How does a binder grip a surface with so few handles? This site on a nucleotidyltransferase family protein from Myxococcota consists largely of alanine-rich helices and neighbouring loops, offering small nonpolar side chains, backbone groups and scattered charges.

The target sequence: MKLTRLGAVILAAGAGTRLGGVAKALLRRGEQTFLERIVATARTIGLCDAVVVVGPPFGEAVAAHARDLGLRVVDNPDPARGMASSIGLGFAAISTGDSDAAWLWPVDHPDVSAATLRALVAMLDDHGVAQPRYQDRGGHPPLIARALWPALAACEAGTPTAREVIAGADVIALAVDDPGVVRDIDTPEALQA

Our starting nanobody: QVQLQESGGGLEQPGGSLRLSCATSGVILDIYLFGWYRQAPGKQRELVATFGPRDETYYADFVEGRFTISRDNAKNTVYLQMNGLRPEDTAVYYCHARNLLATTASDADYWGQGTQVTVSS

Predicted starting complex, target first:
Amino acid sequence: MKLTRLGAVILAAGAGTRLGGVAKALLRRGEQTFLERIVATARTIGLCDAVVVVGPPFGEAVAAHARDLGLRVVDNPDPARGMASSIGLGFAAISTGDSDAAWLWPVDHPDVSAATLRALVAMLDDHGVAQPRYQDRGGHPPLIARALWPALAACEAGTPTAREVIAGADVIALAVDDPGVVRDIDTPEALQA
Amino acid sequence: QVQLQESGGGLEQPGGSLRLSCATSGVILDIYLFGWYRQAPGKQRELVATFGPRDETYYADFVEGRFTISRDNAKNTVYLQMNGLRPEDTAVYYCHARNLLATTASDADYWGQGTQVTVSS
Repeated sequence: MKLTRLGAVILAAGAGTRLGGVAKALLRRGEQTFLERIVATARTIGLCDAVVVVGPPFGEAVAAHARDLGLRVVDNPDPARGMASSIGLGFAAISTGDSDAAWLWPVDHPDVSAATLRALVAMLDDHGVAQPRYQDRGGHPPLIARALWPALAACEAGTPTAREVIAGADVIALAVDDPGVVRDIDTPEALQA
Repeated sequence: QVQLQESGGGLEQPGGSLRLSCATSGVILDIYLFGWYRQAPGKQRELVATFGPRDETYYADFVEGRFTISRDNAKNTVYLQMNGLRPEDTAVYYCHARNLLATTASDADYWGQGTQVTVSS
């Protein structure tokens, strides 16, 4: 079995409007910020490179936090282009490093377990994408093989979108007993859960 | 200043071959993603093939193993070898380069003017 060098593209550009216009990456779950939790979990299974995509209005604060955690930062100065532009910037940046596969990880999924990540790494093999599923719902973070990064980095809104690139790839789905893969923290009620 | 110039298009018969070339200037090949896109009349521009800085490649499903993307760093040229051509491959083919170090999409992407490929029916 070939050792997989793991990277991460963490999507942290967003205002958290349903949470009152806050930087989601800086919200806390217990003693850690969302970003801290994600990085801590990813590091338990080996993480050789990570890029956090930030953007207005909270980009400077999130960037400072990400740098304190030892992460590379990419700024999306035009978030009106939506999540697809952040995915493109993130995969362009991670492509300059030596990772063989990378997590595509929205910052509002801070509760994903290390066991889930280990299982996805084991399942990736020669597939393009390993995606977690919980109770038949597709979840985050998918693990994306480097072969797909050129298409993701080149993606514009339109044909193909980042979603279409991933959906059209050789995707292996793994049923996991981890609700964190489908639980996005976007409301005060979700934050308290 | 980044510039891309395509050549090698033309008229071909079904089953035939063409090699498209994209001459690049103002690029450092190790920090750019390269790709070929195509656009037929009345259709959206669609990705054909890309390759990244570790020579990783991606091909659209419709390519079905018929096309190969490559580069020659000494000549600063990116190629698309097109074999087994079909009438549905008829389109304008565009060379694309993305600066992997760019912080915005508008500063990241460069396009050639296109070269016509026509496959007789």

Every structure and outcome here is computed, with nothing measured at the bench. Numbering is sequential along each chain rather than by an antibody scheme. Each candidate is built from, and compared with, the best design so far: the reference.

## Candidate 1

Q: Does swapping phenylalanine 34 to leucine, aspartate 55 to glycine, leucine 101 to arginine and serine 106 to aspartate leave predicted affinity unchanged?

A: No, predicted affinity rises sharply, and all four swaps carry forward. In CDR3, Leu101 rests against target Thr96, which Arg101 only grazes. The other three positions make no lasting contact before or after. The contacts do not explain the gain, and no single swap can take the credit.

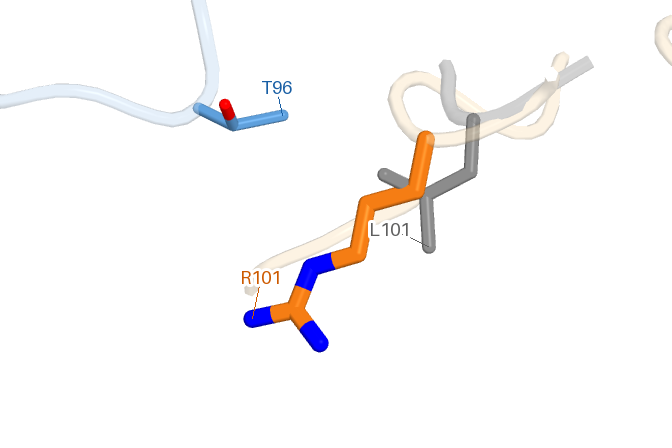
Leucine 101 to arginine beside target Thr96, with the old side chain gray, the new orange and the target blue. Throughout, dashed lines are the polar contacts of just the one model drawn; the discussion ignores those that don't recur across predictions.

## Candidate 2

Q: How would you describe the impact of arginine 101 to glutamine on predicted binding?

A: Positive, most likely, so Gln101 joins the reference. Both side chains merely brush target Thr96, but binder Arg98 now settles against target Ala153 and Ala154. Removing a nearby positive charge may help it do so.

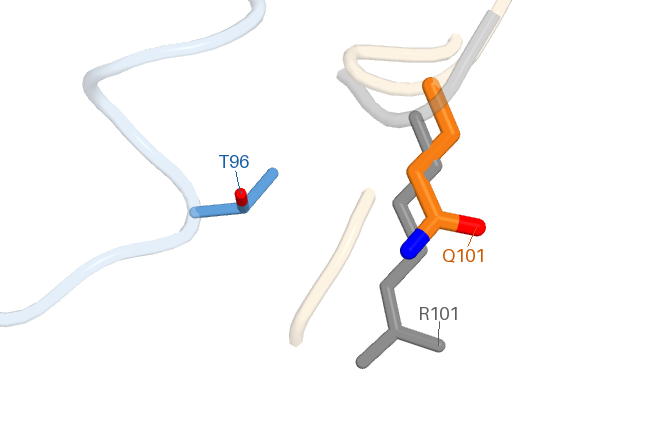
Arginine 101 to glutamine beside target Thr96.

## Candidate 3

Q: Were the binder to swap asparagine 99 to aspartate, how would it fare?

A: Likely far worse than the reference. Neither version of this CDR3 residue holds onto the target, but neighbouring Arg98 trades its packing against target Ala153 and Ala154 for Ala92. The new charge perhaps rearranges the loop.

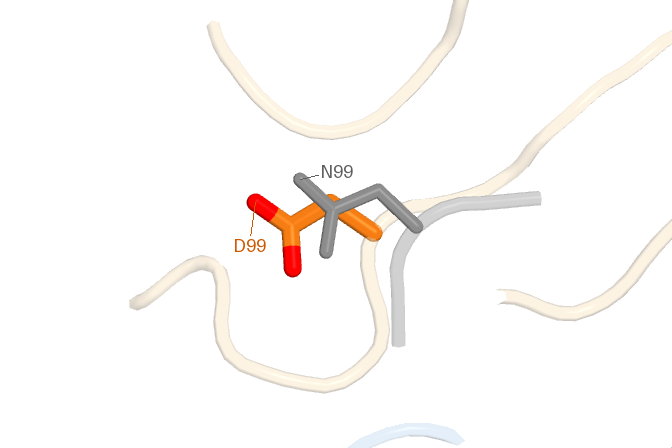
Asparagine 99 to aspartate, with no target residue near enough to draw.

## Candidate 4

Q: Is my colleague right that arginine 54 to lysine, arginine 98 to tryptophan, leucine 100 to tyrosine and glutamine 101 to asparagine together weaken predicted binding?

A: Yes, the prediction is much poorer. In the reference, CDR2's Arg54 hydrogen-bonds to the backbone of target Asp98 and Ser99 and pairs with target Asp100. Binder Arg98 bonds to the backbone of target Ala153, while binder Leu100 lies against target Ala92 and Ser95. The variant cannot be placed reliably; bulky rings may fit badly, but the four effects are inseparable.

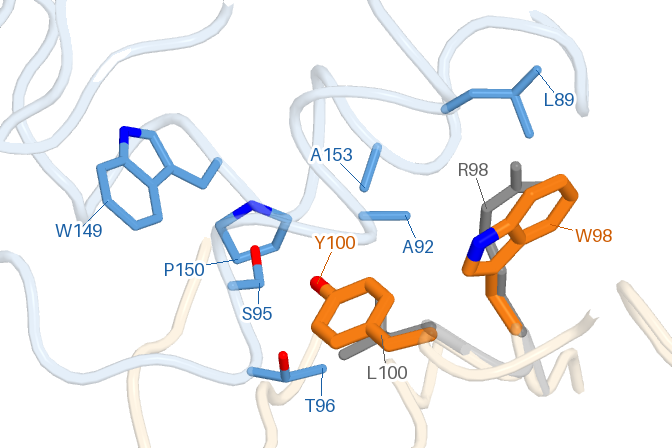
Arginine 98 to tryptophan and leucine 100 to tyrosine, overlaid on the reference pose near target Ala92, Ser95 and Ala153.

## Candidate 5

Q: Is predicted binding better or not after leucine 33 to proline, tyrosine 58 to valine, arginine 98 to histidine and leucine 100 to methionine?

A: It is predicted to be much worse, with no dependable docking. Besides altering two CDR3 contacts, these swaps replace CDR1's Leu33, which meets target Pro150, and CDR2's Tyr58, which covers target Leu148 and Ala151. Any of them could contribute.

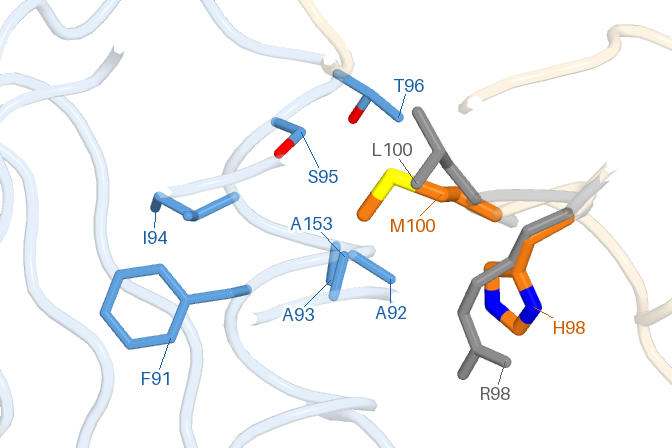
Arginine 98 to histidine and leucine 100 to methionine, overlaid on the reference pose near target Ala92, Ser95 and Ala153.

## Candidate 6

Q: Does arginine 98 to methionine leave predicted affinity intact?

A: No, predicted affinity drops steeply, and the binder's placement becomes uncertain. Arg98 lies along target Ala153 and Ala154, hydrogen-bonding to the former's backbone. Methionine is also long and flexible, but its side chain has neither charge nor hydrogen-bond donors, suggesting that arginine's polar tip matters.

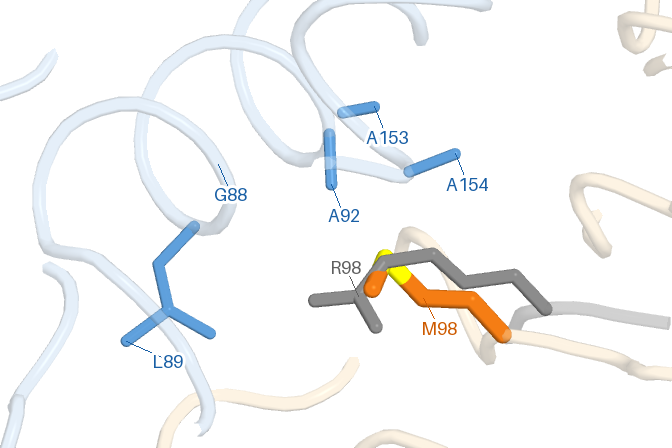
Arginine 98 to methionine near target Ala92, Ala153 and Ala154.

## Candidate 7

Q: What impact would you expect from proline 53 to glycine, arginine 54 to glycine, tyrosine 58 to isoleucine and aspartate 109 to glutamate?

A: Strongly negative, most likely, and no trustworthy complex emerges. Binder Pro53 and Asp109 only skim the target, whereas Arg54 and Tyr58 supply polar bonds and packing. Two adjacent glycines may also loosen CDR2.

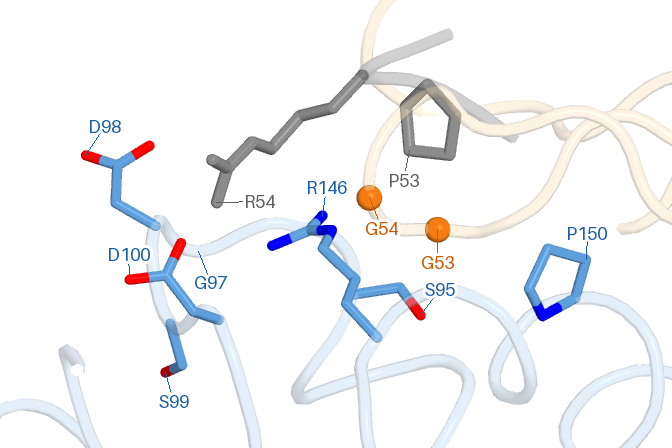
Arginine 54 and proline 53 to glycine, overlaid on the reference pose near target Asp98, Asp100 and Arg146.

## Candidate 8

Q: With leucine 100 to isoleucine, how would the binder compare with the reference?

A: Likely far worse. Ile100 keeps target Ala92 and Ser95 and even adds Thr96. Elsewhere, however, binder Arg98 stops packing against target Ala153, and framework Gln44 and Arg45 lose contacts with target Thr159 and Ala157, although other contacts form. Branching nearer the backbone may nudge the whole interface out of register.

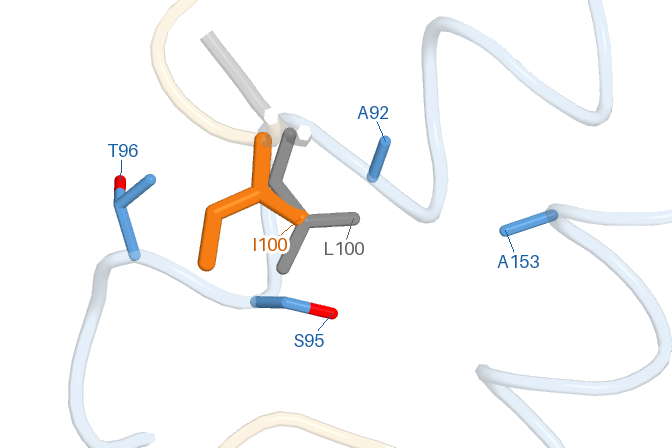
Leucine 100 to isoleucine among target Ala92, Ser95, Thr96 and Ala153.

## Candidate 9

Q: My colleague thinks glycine 55 to aspartate weakens predicted binding. Do you agree?

A: No, it is predicted to bind more strongly, and becomes the reference. Neither residue steadily touches the target, so the cause is unclear, though aspartate may make CDR2 less floppy. This restores the starting residue, showing that a successful group of swaps can include one worth undoing.

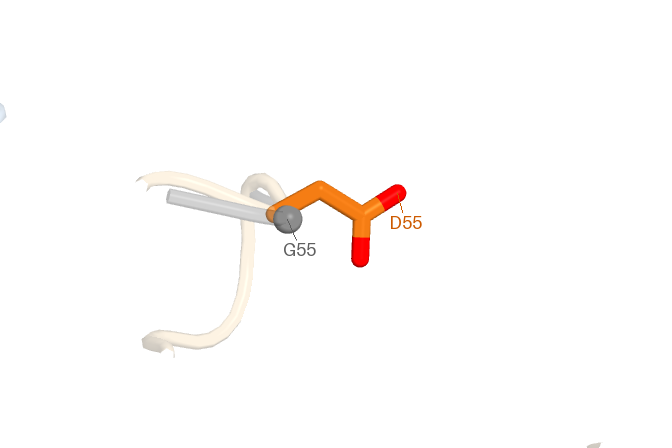
Glycine 55 to aspartate, with no target residue close enough to show.

## Candidate 10

Q: After leucine 33 to isoleucine, proline 53 to aspartate, glutamate 56 to asparagine and threonine 103 to isoleucine, is predicted binding better, or not?

A: Not better; the prediction is far worse. In the reference, binder Leu33 meets target Pro150 and Glu56 forms a salt bridge with target Arg146, while binder Pro53 and Thr103 make glancing contacts. The variant has no reliable placement, and we cannot single out a cause.

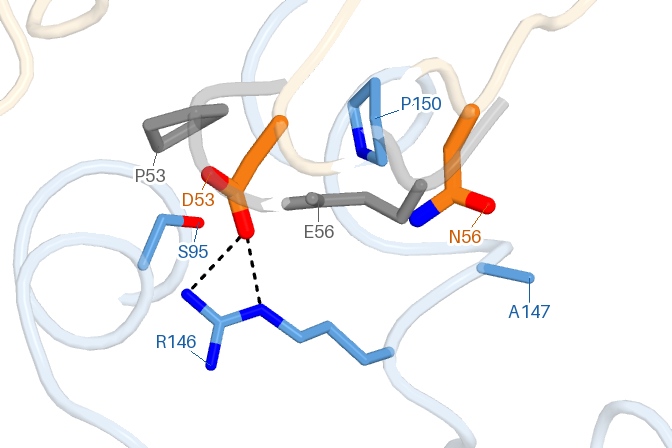
Glutamate 56 to asparagine and proline 53 to aspartate near target Ser95, Arg146 and Pro150.

## Candidate 11

Q: Is predicted affinity intact after arginine 54 to serine, glutamate 56 to glutamine, alanine 102 to leucine and aspartate 109 to tyrosine?

A: No, computed affinity falls sharply, leaving no convincing arrangement. The CDR2 swaps remove charges that pair with target Asp98 and Arg146, while the CDR3 swaps add bulk near target Leu89 and Ala157. Either pair might be responsible.

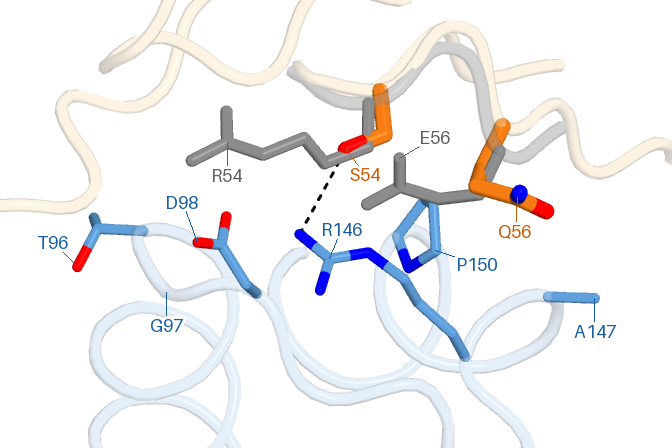
Arginine 54 to serine and glutamate 56 to glutamine near target Asp98, Arg146 and Pro150.

## Candidate 12

Q: How would you describe the predicted impact of aspartate 109 to tyrosine alone?

A: Negative, most likely. Asp109 hardly reaches target Ala157, whereas Tyr109 lies against target Ala154 and Ala157 and bonds to the backbone of Ala153. Meanwhile, binder Arg98 loses its packing on that stretch, so the ring may be competing with a more valuable contact.

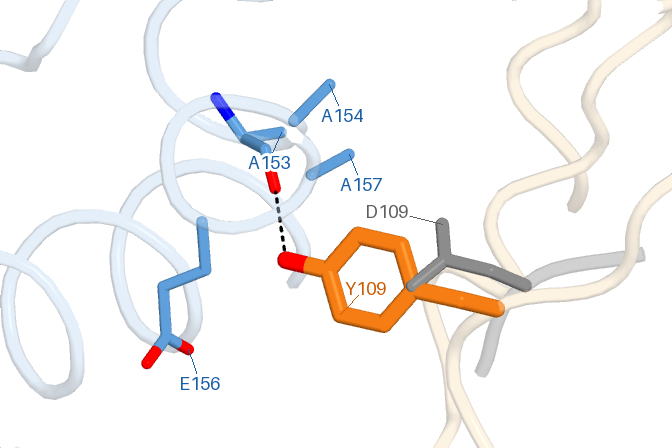
Aspartate 109 to tyrosine beside target Ala153, Ala154, Glu156 and Ala157.

## Candidate 13

Q: Were the binder to swap glutamate 56 to alanine, how would it fare?

A: Likely on par with the reference, which we keep. Ala56 gives up the salt bridge to target Arg146 yet still nestles against Arg146 and Pro150. The bridge apparently adds little, perhaps because pairing the charges scarcely repays pulling them from water.

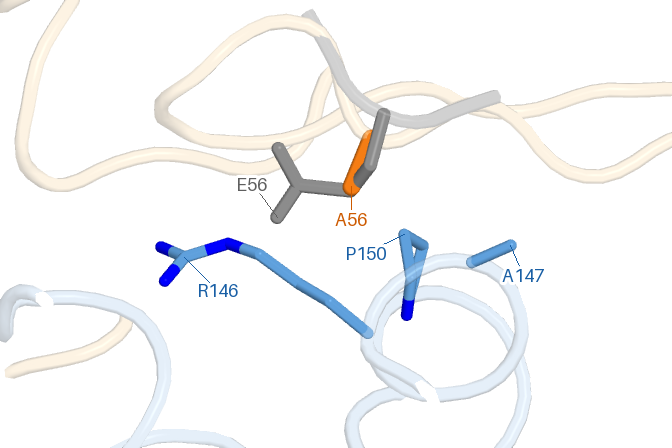
Glutamate 56 to alanine beside target Arg146, Ala147 and Pro150.

## Candidate 14

Q: Is it true, as my colleague thinks, that alanine 102 to serine lowers predicted affinity?

A: No, predicted binding is comparable, and the reference stands. Both small CDR3 side chains just graze target Leu89, so the added hydroxyl seems to matter little.

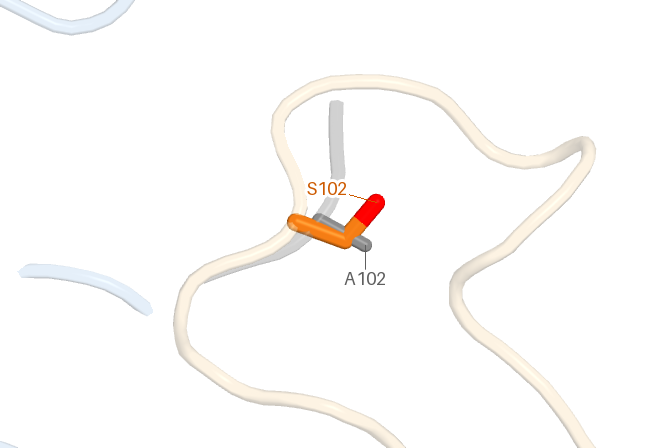
Alanine 102 to serine, with no target residue within drawing range.

## Candidate 15

Q: Is predicted binding better after tyrosine 58 to valine, or not?

A: No, it is predicted to be worse. Val58 touches target Pro150 instead of Leu148 and Ala151, and framework Leu47 also loses target Ala151. Valine is nonpolar but probably too short to cover the patch as the ring does.

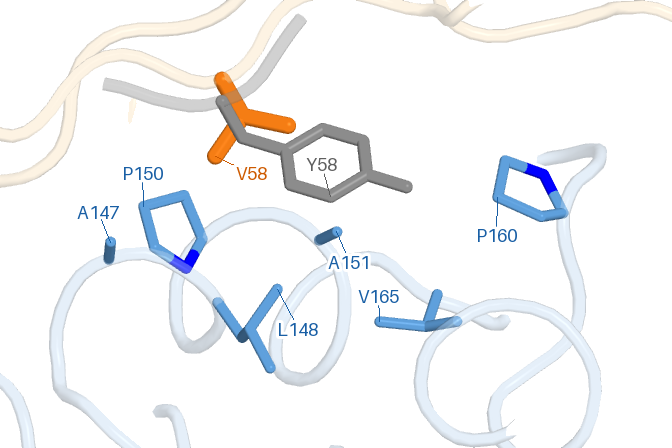
Tyrosine 58 to valine near target Leu148, Pro150 and Ala151.

## Candidate 16

Q: Does histidine 96 to leucine leave predicted affinity intact?

A: No, modelled affinity drops greatly. At the base of CDR3, His96 lightly touches target Ala154 and Ala157; Leu96 makes no persistent contact. Binder Gln44, Arg98 and Leu100 each lose some packing, while Leu33 and Thr103 gain contacts. Histidine may therefore help position the residues around it.

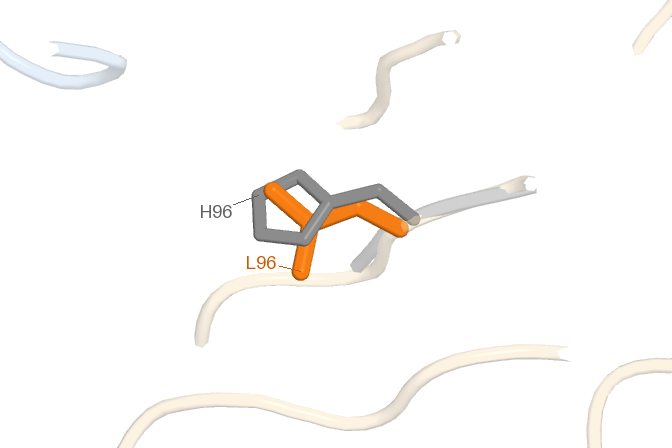
Histidine 96 to leucine, with the old binder overlaid on the new pose and no target residue near enough to draw.

## Candidate 17

Q: What is the predicted impact of arginine 54 to glycine alone?

A: Strongly negative, most likely. Arg54 pairs with target Asp98 and leans against target Arg146 despite their like charges; glycine does neither. The binder shifts, and framework Tyr37, Gln44 and Arg45 lose contacts with target Ala157 and Thr159, suggesting that Arg54 anchors its orientation.

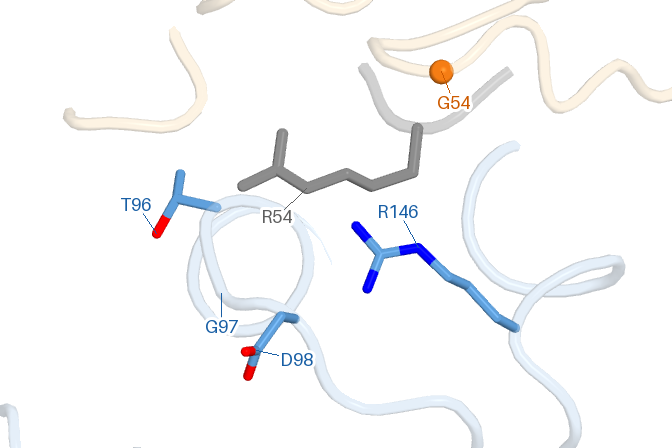
Arginine 54 to glycine near target Asp98 and Arg146.

## What this target wants

The best design is candidate 9: QVQLQESGGGLEQPGGSLRLSCATSGVILDIYLLGWYRQAPGKQRELVATFGPRDETYYADFVEGRFTISRDNAKNTVYLQMNGLRPEDTAVYYCHARNLQATTADDADYWGQGTQVTVSS

It carries Leu34, Gln101 and Asp106 as its changes from the start, and is predicted to bind far better, through a confidently modelled interface.

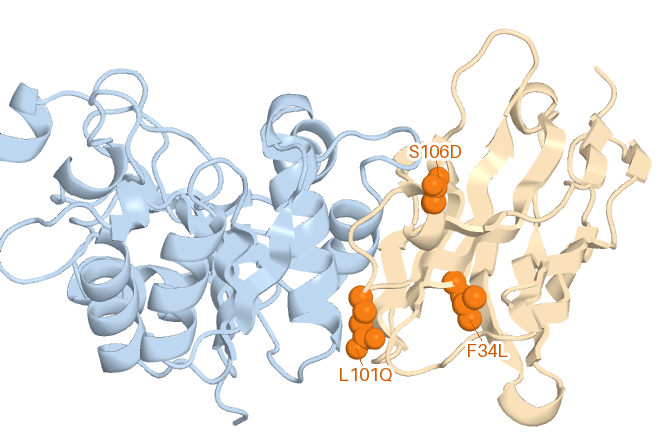
The final complex, with the target pale blue, the binder pale orange and side chains differing from the start as orange spheres.

The predictions favor arginine at binder position 54, reaching target Asp98, and at 98, bonding to the backbone of target Ala153. They prefer tyrosine to valine at 58, over target Leu148 and Ala151, and leucine to isoleucine at 100, against the helix around target Ala92. Framework Tyr37, Gln44, Arg45 and Leu47 add packing and backbone hydrogen bonds, though no swap tests them.

Behind those contacts, the predictions favor binder Asp55, His96, Asn99 and Gln101, while tolerating alanine at 56 and serine at 102. They argue against removing either arginine, placing aspartate at 99 or adding tyrosine at 109: on this surface, new contacts appear not to repay disturbing the established ones.